The target was an acyl-CoA thioesterase from Actinomycetota, a type of enzyme that cleaves acyl groups from coenzyme A.

Target sequence: MTTDRGHVARVPILLRNRDMDTLGHLNQSLYHVFIEEARTAVVLELLGKGVVDYVLARVELDHLEEVRLHDREVAAESWIERVGTKSLSIGSRVVKLDGTVVAQGTTVLVAWDPEARGSRTIGDEERAALLAGLPDAS

Starting minibinder, 65 residues: MARKYRARFTGIPSEEIYEFRDQYIRNHPLTEEKLKELARLLEELMREEFPGSDEPVEVTISLLN

The site ran along a target strand, L56 to H63, and into the loop beyond it. Beside it lay a helix carrying Q28, S29 and H32, and a loop carrying D21 and T22. Every structure here was computed rather than measured, and every outcome reflects how a model judged the interface.

## Round 1: positions 4 and 7

The binder's first mutations were K to P at position 4, in a loop resting on target L64, and A to S at position 7, where the first strand's backbone hydrogen-bonded to target L61. The pair outperformed the start in silico and became the working design. Both contacts survived, and binder R6 gained a salt bridge to target E60. Proline may have stiffened the entry to the strand, though neither mutation was tested alone.

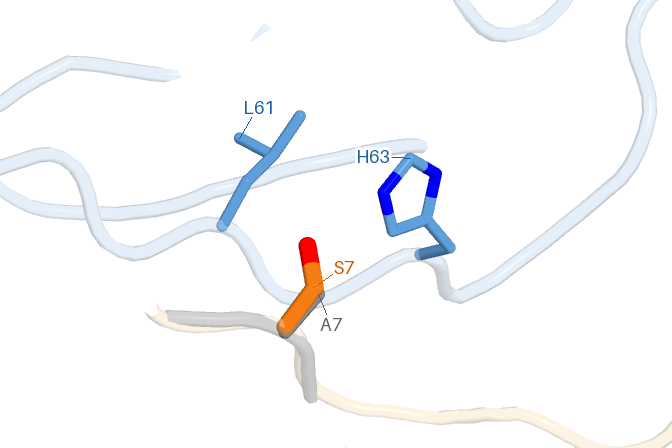
A to S at position 7 beside target L61 and H63, with the old side chain gray, the new one orange and target residues blue. Dashes in these pictures mark polar contacts in a single prediction; the text follows the consensus of the predictions, so the two can differ.

## Round 2: positions 2 and 8

A to F at position 2 replaced a loop residue that grazed target E66. R to M at position 8 removed a strand arginine that paired with target E60 but sat near the like-charged R58. This version scored above the working design and replaced it. Binder F2 spread across target H63 to E66, while M8 touched R58 and E60 without a salt bridge. Either the ring's broad surface or relief from repulsion could have helped.

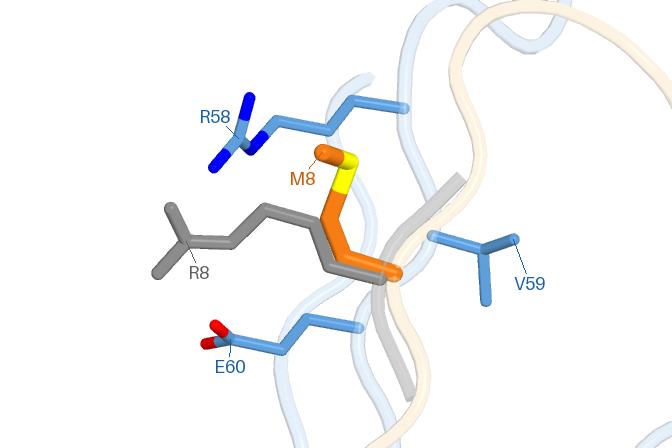
R to M at position 8, with target R58, V59 and E60.

## Round 3: positions 8, 10, 12 and 63

M to R at position 8, against target R58 and E60, came with T to V at position 10, which skimmed A57 and R58. They were joined by I to E at position 12, in a loop on target L56, and L to P at position 63, a second-strand residue with no lasting target contact.

The set outperformed the working design in silico and was kept. Binder R8 recovered its salt bridge to target E60, V10 leaned on R58, E12 stayed on L56 and P63 remained uninvolved. Valine generally suits strands, which may have contributed, and the methionine was evidently dispensable.

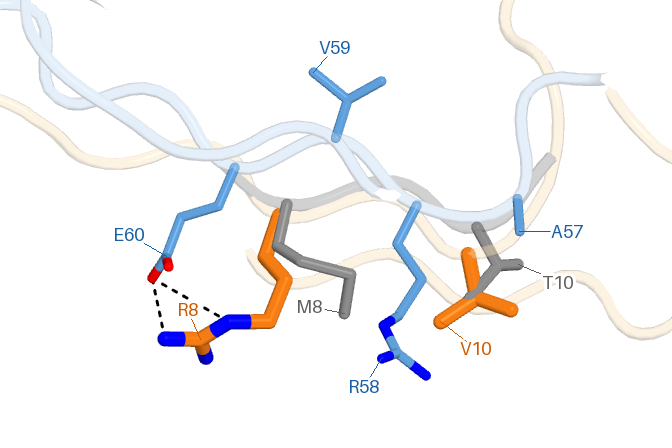
M to R at position 8 and T to V at position 10, along target A57 to E60.

## Round 4: positions 9 and 18

F to M at position 9 changed a strand residue whose backbone paired with target V59, and Y to L at position 18 changed a helix residue lying on target S29 and H32. The variant scored below the working design and was dropped. Those contacts persisted, although binder R6 lost its salt bridge to target E60. The aromatic rings may have filled space better than their replacements.

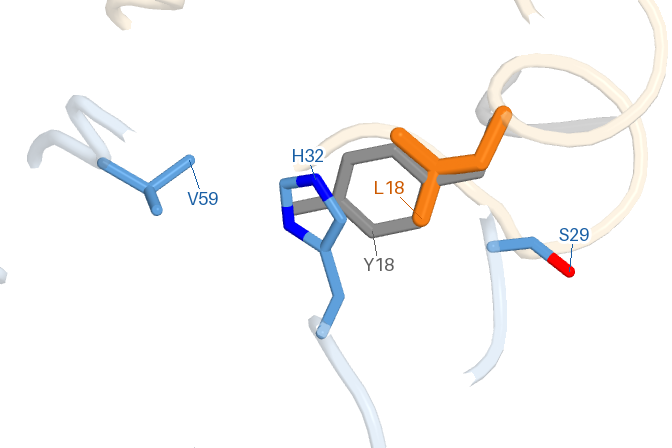
Y to L at position 18, near target S29, H32 and V59.

## Round 5: positions 12 and 22

Next came E to N at position 12, on target L56, and D to E at position 22, a helix residue that touched target Q28 and hydrogen-bonded to the S29 backbone. Scoring above the working design, the pair was carried forward. Binder N12 stayed on L56, and E22 lay against Q28 and S29. Binder Y5 gained a hydrogen bond to target H63, while R26 traded its salt bridge with target D21 for a hydrogen bond to T22. Glutamate's longer reach, or the loss of charge beside a leucine, may have improved the fit.

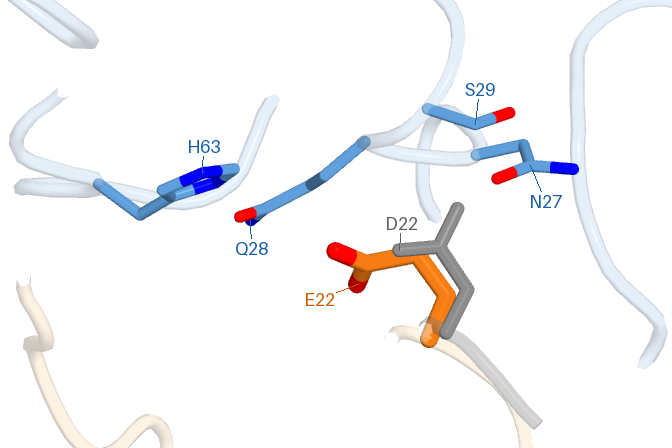
D to E at position 22, among target N27, Q28, S29 and H63.

## Round 6: positions 12 and 26

N to E at position 12 returned a charge beside target L56, and R to Q at position 26 shortened the helix residue bonded to target T22. The result fell far below the working design and was discarded. Binder E12 still touched L56 and Q26 hydrogen-bonded to target D21, but Y5 lost a hydrogen bond to target H63 and R6 its bridge to E60. Both mutations made the binder more negative, perhaps a poor match for this site's acidic residues.

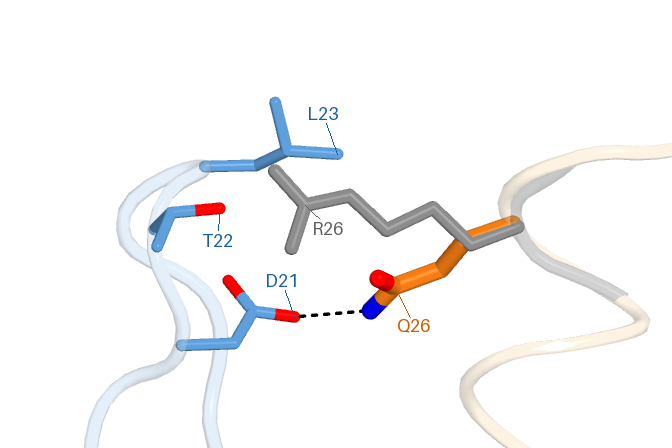
R to Q at position 26, facing target D21, T22 and L23.

## Round 7: positions 3 and 12

R to P at position 3, a loop residue without a regular target partner, accompanied N to E at position 12, on target L56. This variant underperformed heavily in silico, leaving the working design in place. Neither position changed its contacts, but binder F2 let go of target L64 and E65. Proline may have redirected the loop, though E12 was also a suspect.

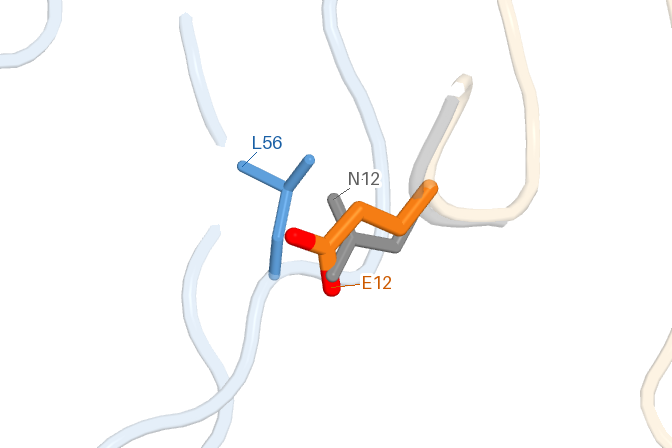
N to E at position 12, next to target L56.

## Round 8: positions 4, 18, 22 and 26

P to Y at position 4 altered a residue brushing target H63 and L64. The helix took Y to R at position 18, E to A at position 22 and R to Y at position 26, replacing side chains that together met target T22, Q28, S29 and H32. The combination scored far below the working design and was rejected. It could not be placed reliably on the target, plausibly because so much of the helix face changed at once.

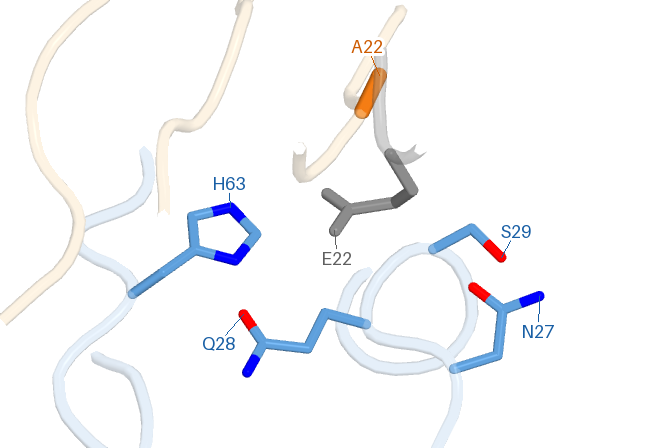
E to A at position 22, overlaid on the earlier pose with target N27, Q28, S29 and H63.

## Round 9: positions 2 and 26

F to A at position 2 removed the ring covering target Q28 and H63 to E66, and R to A at position 26 removed the partner of target T22. In silico, the pair underperformed by a wide margin and was not kept. Its binding position was uncertain. Alanine probably lacked the reach of the larger side chains, but the two effects could not be separated.

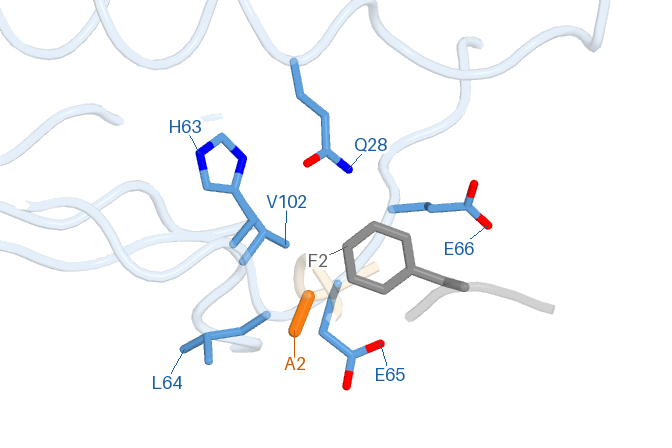
F to A at position 2, laid onto the earlier pose with target Q28, H63 to E66 and V102.

## Round 10: positions 10 and 19

V to I at position 10 and E to L at position 19 changed residues at the interface's margin, one just reaching target A57 and R58, the other target S29. The variant scored far below the working design and was set aside. Binder I10 remained peripheral, while L19 settled on S29. Binder E22 exchanged its packing there for hydrogen bonds to the target backbone, and Y5 lost a bond to target H63. These shifts did not clearly explain so large a drop.

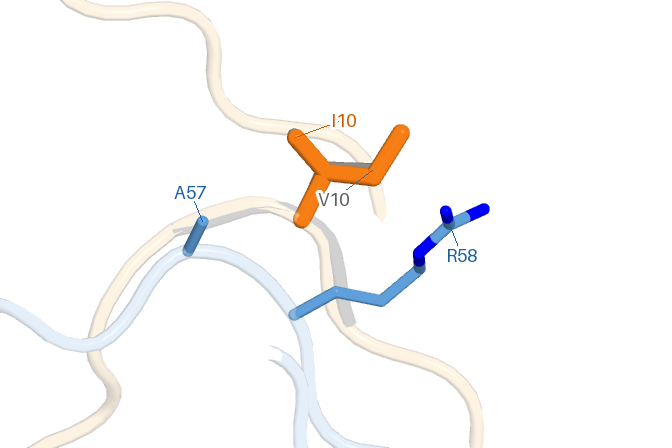
V to I at position 10, beside target A57 and R58.

## Round 11: positions 4 and 12

P to K at position 4, lightly touching target H63 and L64, and N to I at position 12, on target L56, restored two starting residues. They underperformed sharply in silico and were dropped. Binder K4 met target L64 and I12 met L56, but R8 stopped packing against target E60 and R26 lost its bond to T22. The proline and asparagine may have mattered more for loop shape than for direct contact.

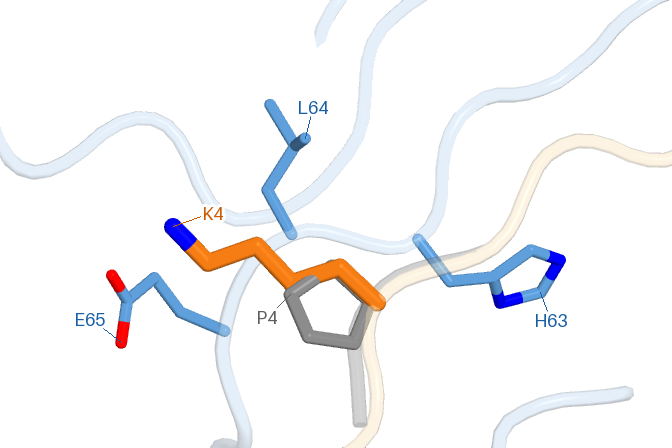
P to K at position 4, with target H63, L64 and E65.

## Round 12: positions 6 and 11

R to A at position 6 removed the strand's salt bridges from that position to target E60 and D62. G to F at position 11 put a ring where the binder's loop backbone bonded to target A57. The variant scored far below the working design, which stayed. No dependable arrangement emerged for the complex. Lost charge pairing was one plausible cause, and crowding at the glycine another.

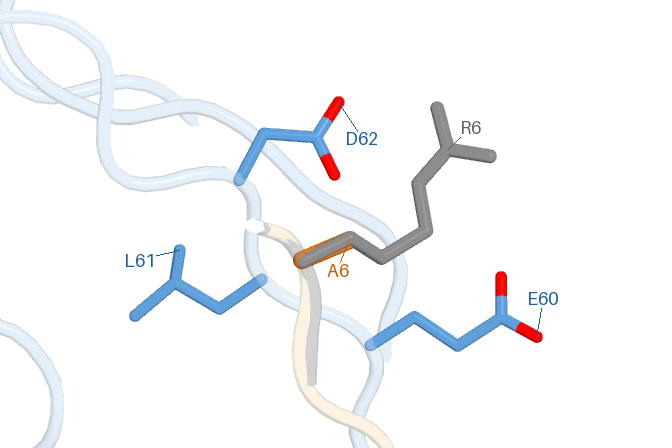
R to A at position 6, opposite target E60, L61 and D62.

## Round 13: positions 7 and 10

The strand received S to N at position 7, backbone-paired with target L61, and V to A at position 10, at the edge of target A57 and R58. This pair greatly underperformed in silico and was discarded. Its placement was too uncertain to read contacts from. Both new residues tend to favor strands less than those they replaced, so the binding strand may have loosened.

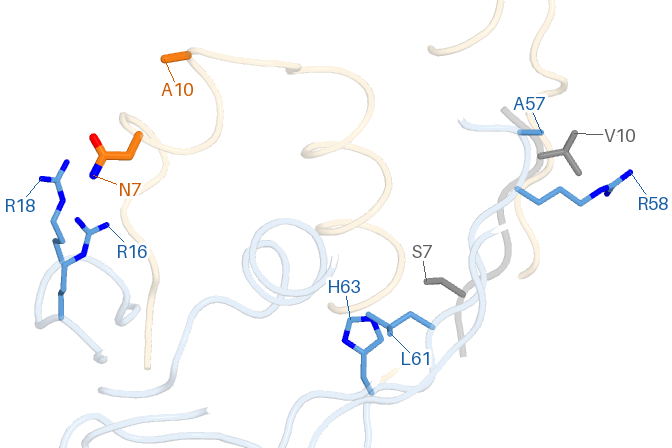
S to N at position 7 and V to A at position 10, overlaid on the earlier pose with target R16, R18, A57, R58, L61 and H63.

## Round 14: positions 7 and 18

S to A at position 7, across from target L61, was combined with Y to H at position 18, on target S29 and H32. The result scored below the working design and went no further. Both positions held their contacts, but binder R21 switched its hydrogen bond from target H32 to Q28, and Y5 from H63 to Q28. The smaller ring may have seated the helix differently.

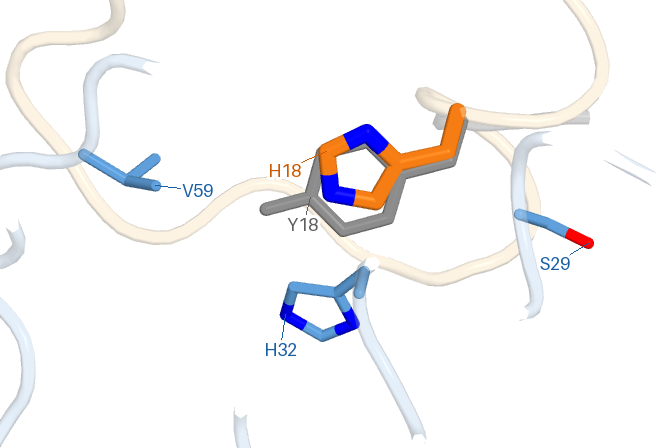
Y to H at position 18, near target S29, H32 and V59.

## Round 15: positions 2 and 19

F to Y at position 2 added a hydroxyl to the ring on target Q28 and H63 to E66, while E to T at position 19 changed a helix residue grazing target S29. The pair underperformed in silico and was left behind. Binder Y2 kept the ring's contacts and hydrogen-bonded to Q28, and T19 stayed marginal. The new bond may not have offset those lost between binder Y5 and target H63, and binder R26 and target T22.

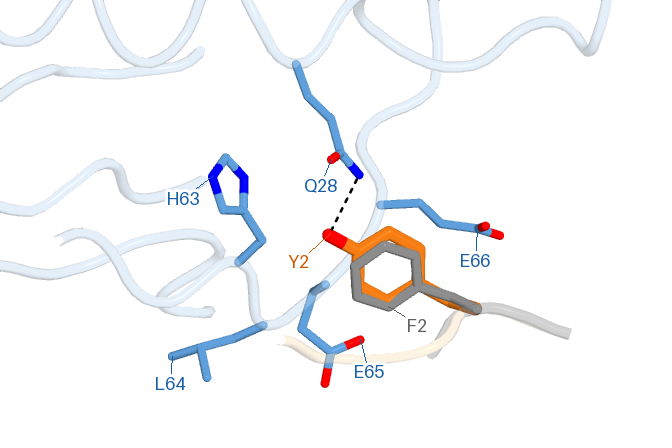
F to Y at position 2, against target Q28 and H63 to E66.

## Round 16: positions 7 and 22

S to V at position 7, paired with target L61, came with E to H at position 22, on target Q28 and S29. The variant scored below the working design and was not adopted. Binder V7 added packing against L61, and H22 reached target D21, N27 and Q28. However, binder R6 lost its bridge to target E60 and Y5 a bond to H63, suggesting that local gains carried costs elsewhere.

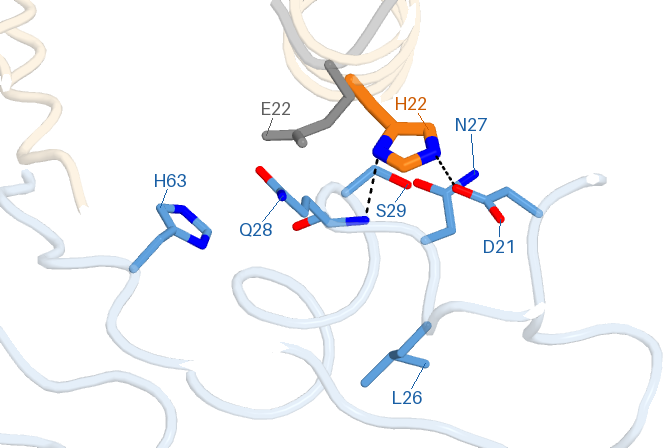
E to H at position 22, among target D21, L26 to S29 and H63.

## Round 17: positions 11 and 18

G to D at position 11, the backbone partner of target A57, was tried with Y to L at position 18, on target S29 and H32. Far below the working design in score, this pair was also rejected. The model could not settle on a pose. Since leucine at position 18 had accompanied a milder loss in round 4, suspicion fell on replacing glycine, which allows backbone shapes that strain other residues.

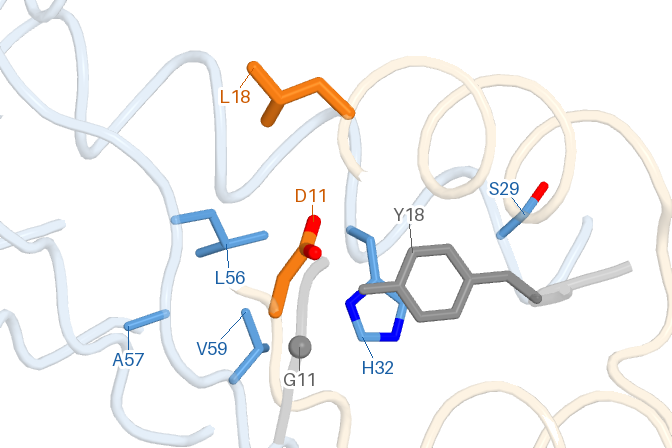
G to D at position 11 and Y to L at position 18, laid onto the earlier pose with target S29, H32, L56, A57 and V59.

## Round 18: positions 2 and 21

F to M at position 2 replaced the ring on target Q28 and H63 to E66, and R to K at position 21 replaced a helix residue hydrogen-bonded to target H32. The variant underperformed in silico, so the working design stood. Binder M2 covered H63 to E66 but missed Q28, K21 bonded to target H63 instead of H32, and R8 lost its bridge to E60. The original side chains may have held the target helix better.

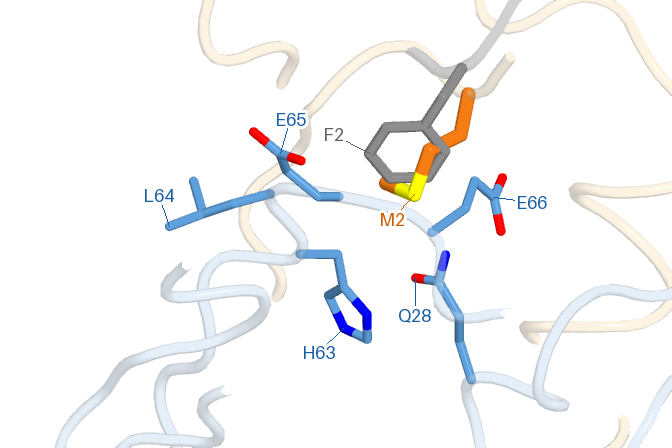
F to M at position 2, with target Q28 and H63 to E66.

## What the predictions favored

The best design came from round 5 and scored far above the start, with a confidently predicted interface. It carried the new residues F2, P4, S7, V10, N12, E22 and P63.

Final sequence: MFRPYRSRFVGNPSEEIYEFREQYIRNHPLTEEKLKELARLLEELMREEFPGSDEPVEVTISPLN

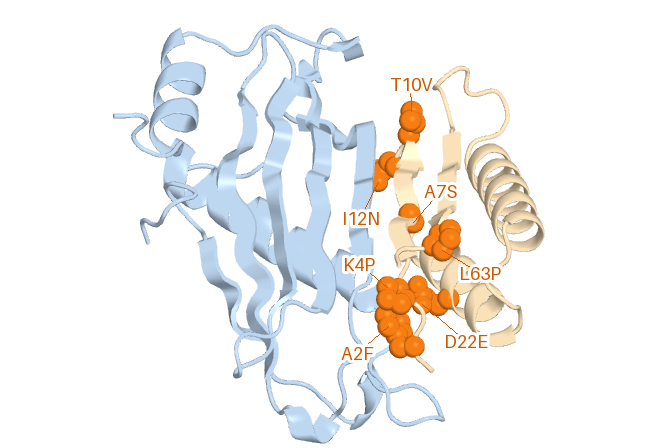
The final complex, with the target pale blue, the binder pale orange and side chains that differ from the start as orange spheres.

Mutations always came in groups, so each positional preference is an inference. The predictions favored a binder strand pairing through its backbone at positions 5, 7, 9 and 11 with target H63, L61, V59 and A57. Along it, they preferred serine at 7, glycine at 11, and arginines at 6 and 8 facing the target's acidic E60 and D62 patch, although methionine was tolerated at 8. At its ends, they favored phenylalanine at 2 over target H63 to E66, proline at 4 and neutral asparagine at 12.

On the binder helix, the preferred face had tyrosine at 18 against target S29 and H32, with long polar side chains at 21, 22 and 26 reaching H32, Q28 and T22. For predicted binding, the changes to avoid were replacing binder G11, shrinking the aromatic residues, stripping the interface arginines, and adding local contacts at the expense of established ones.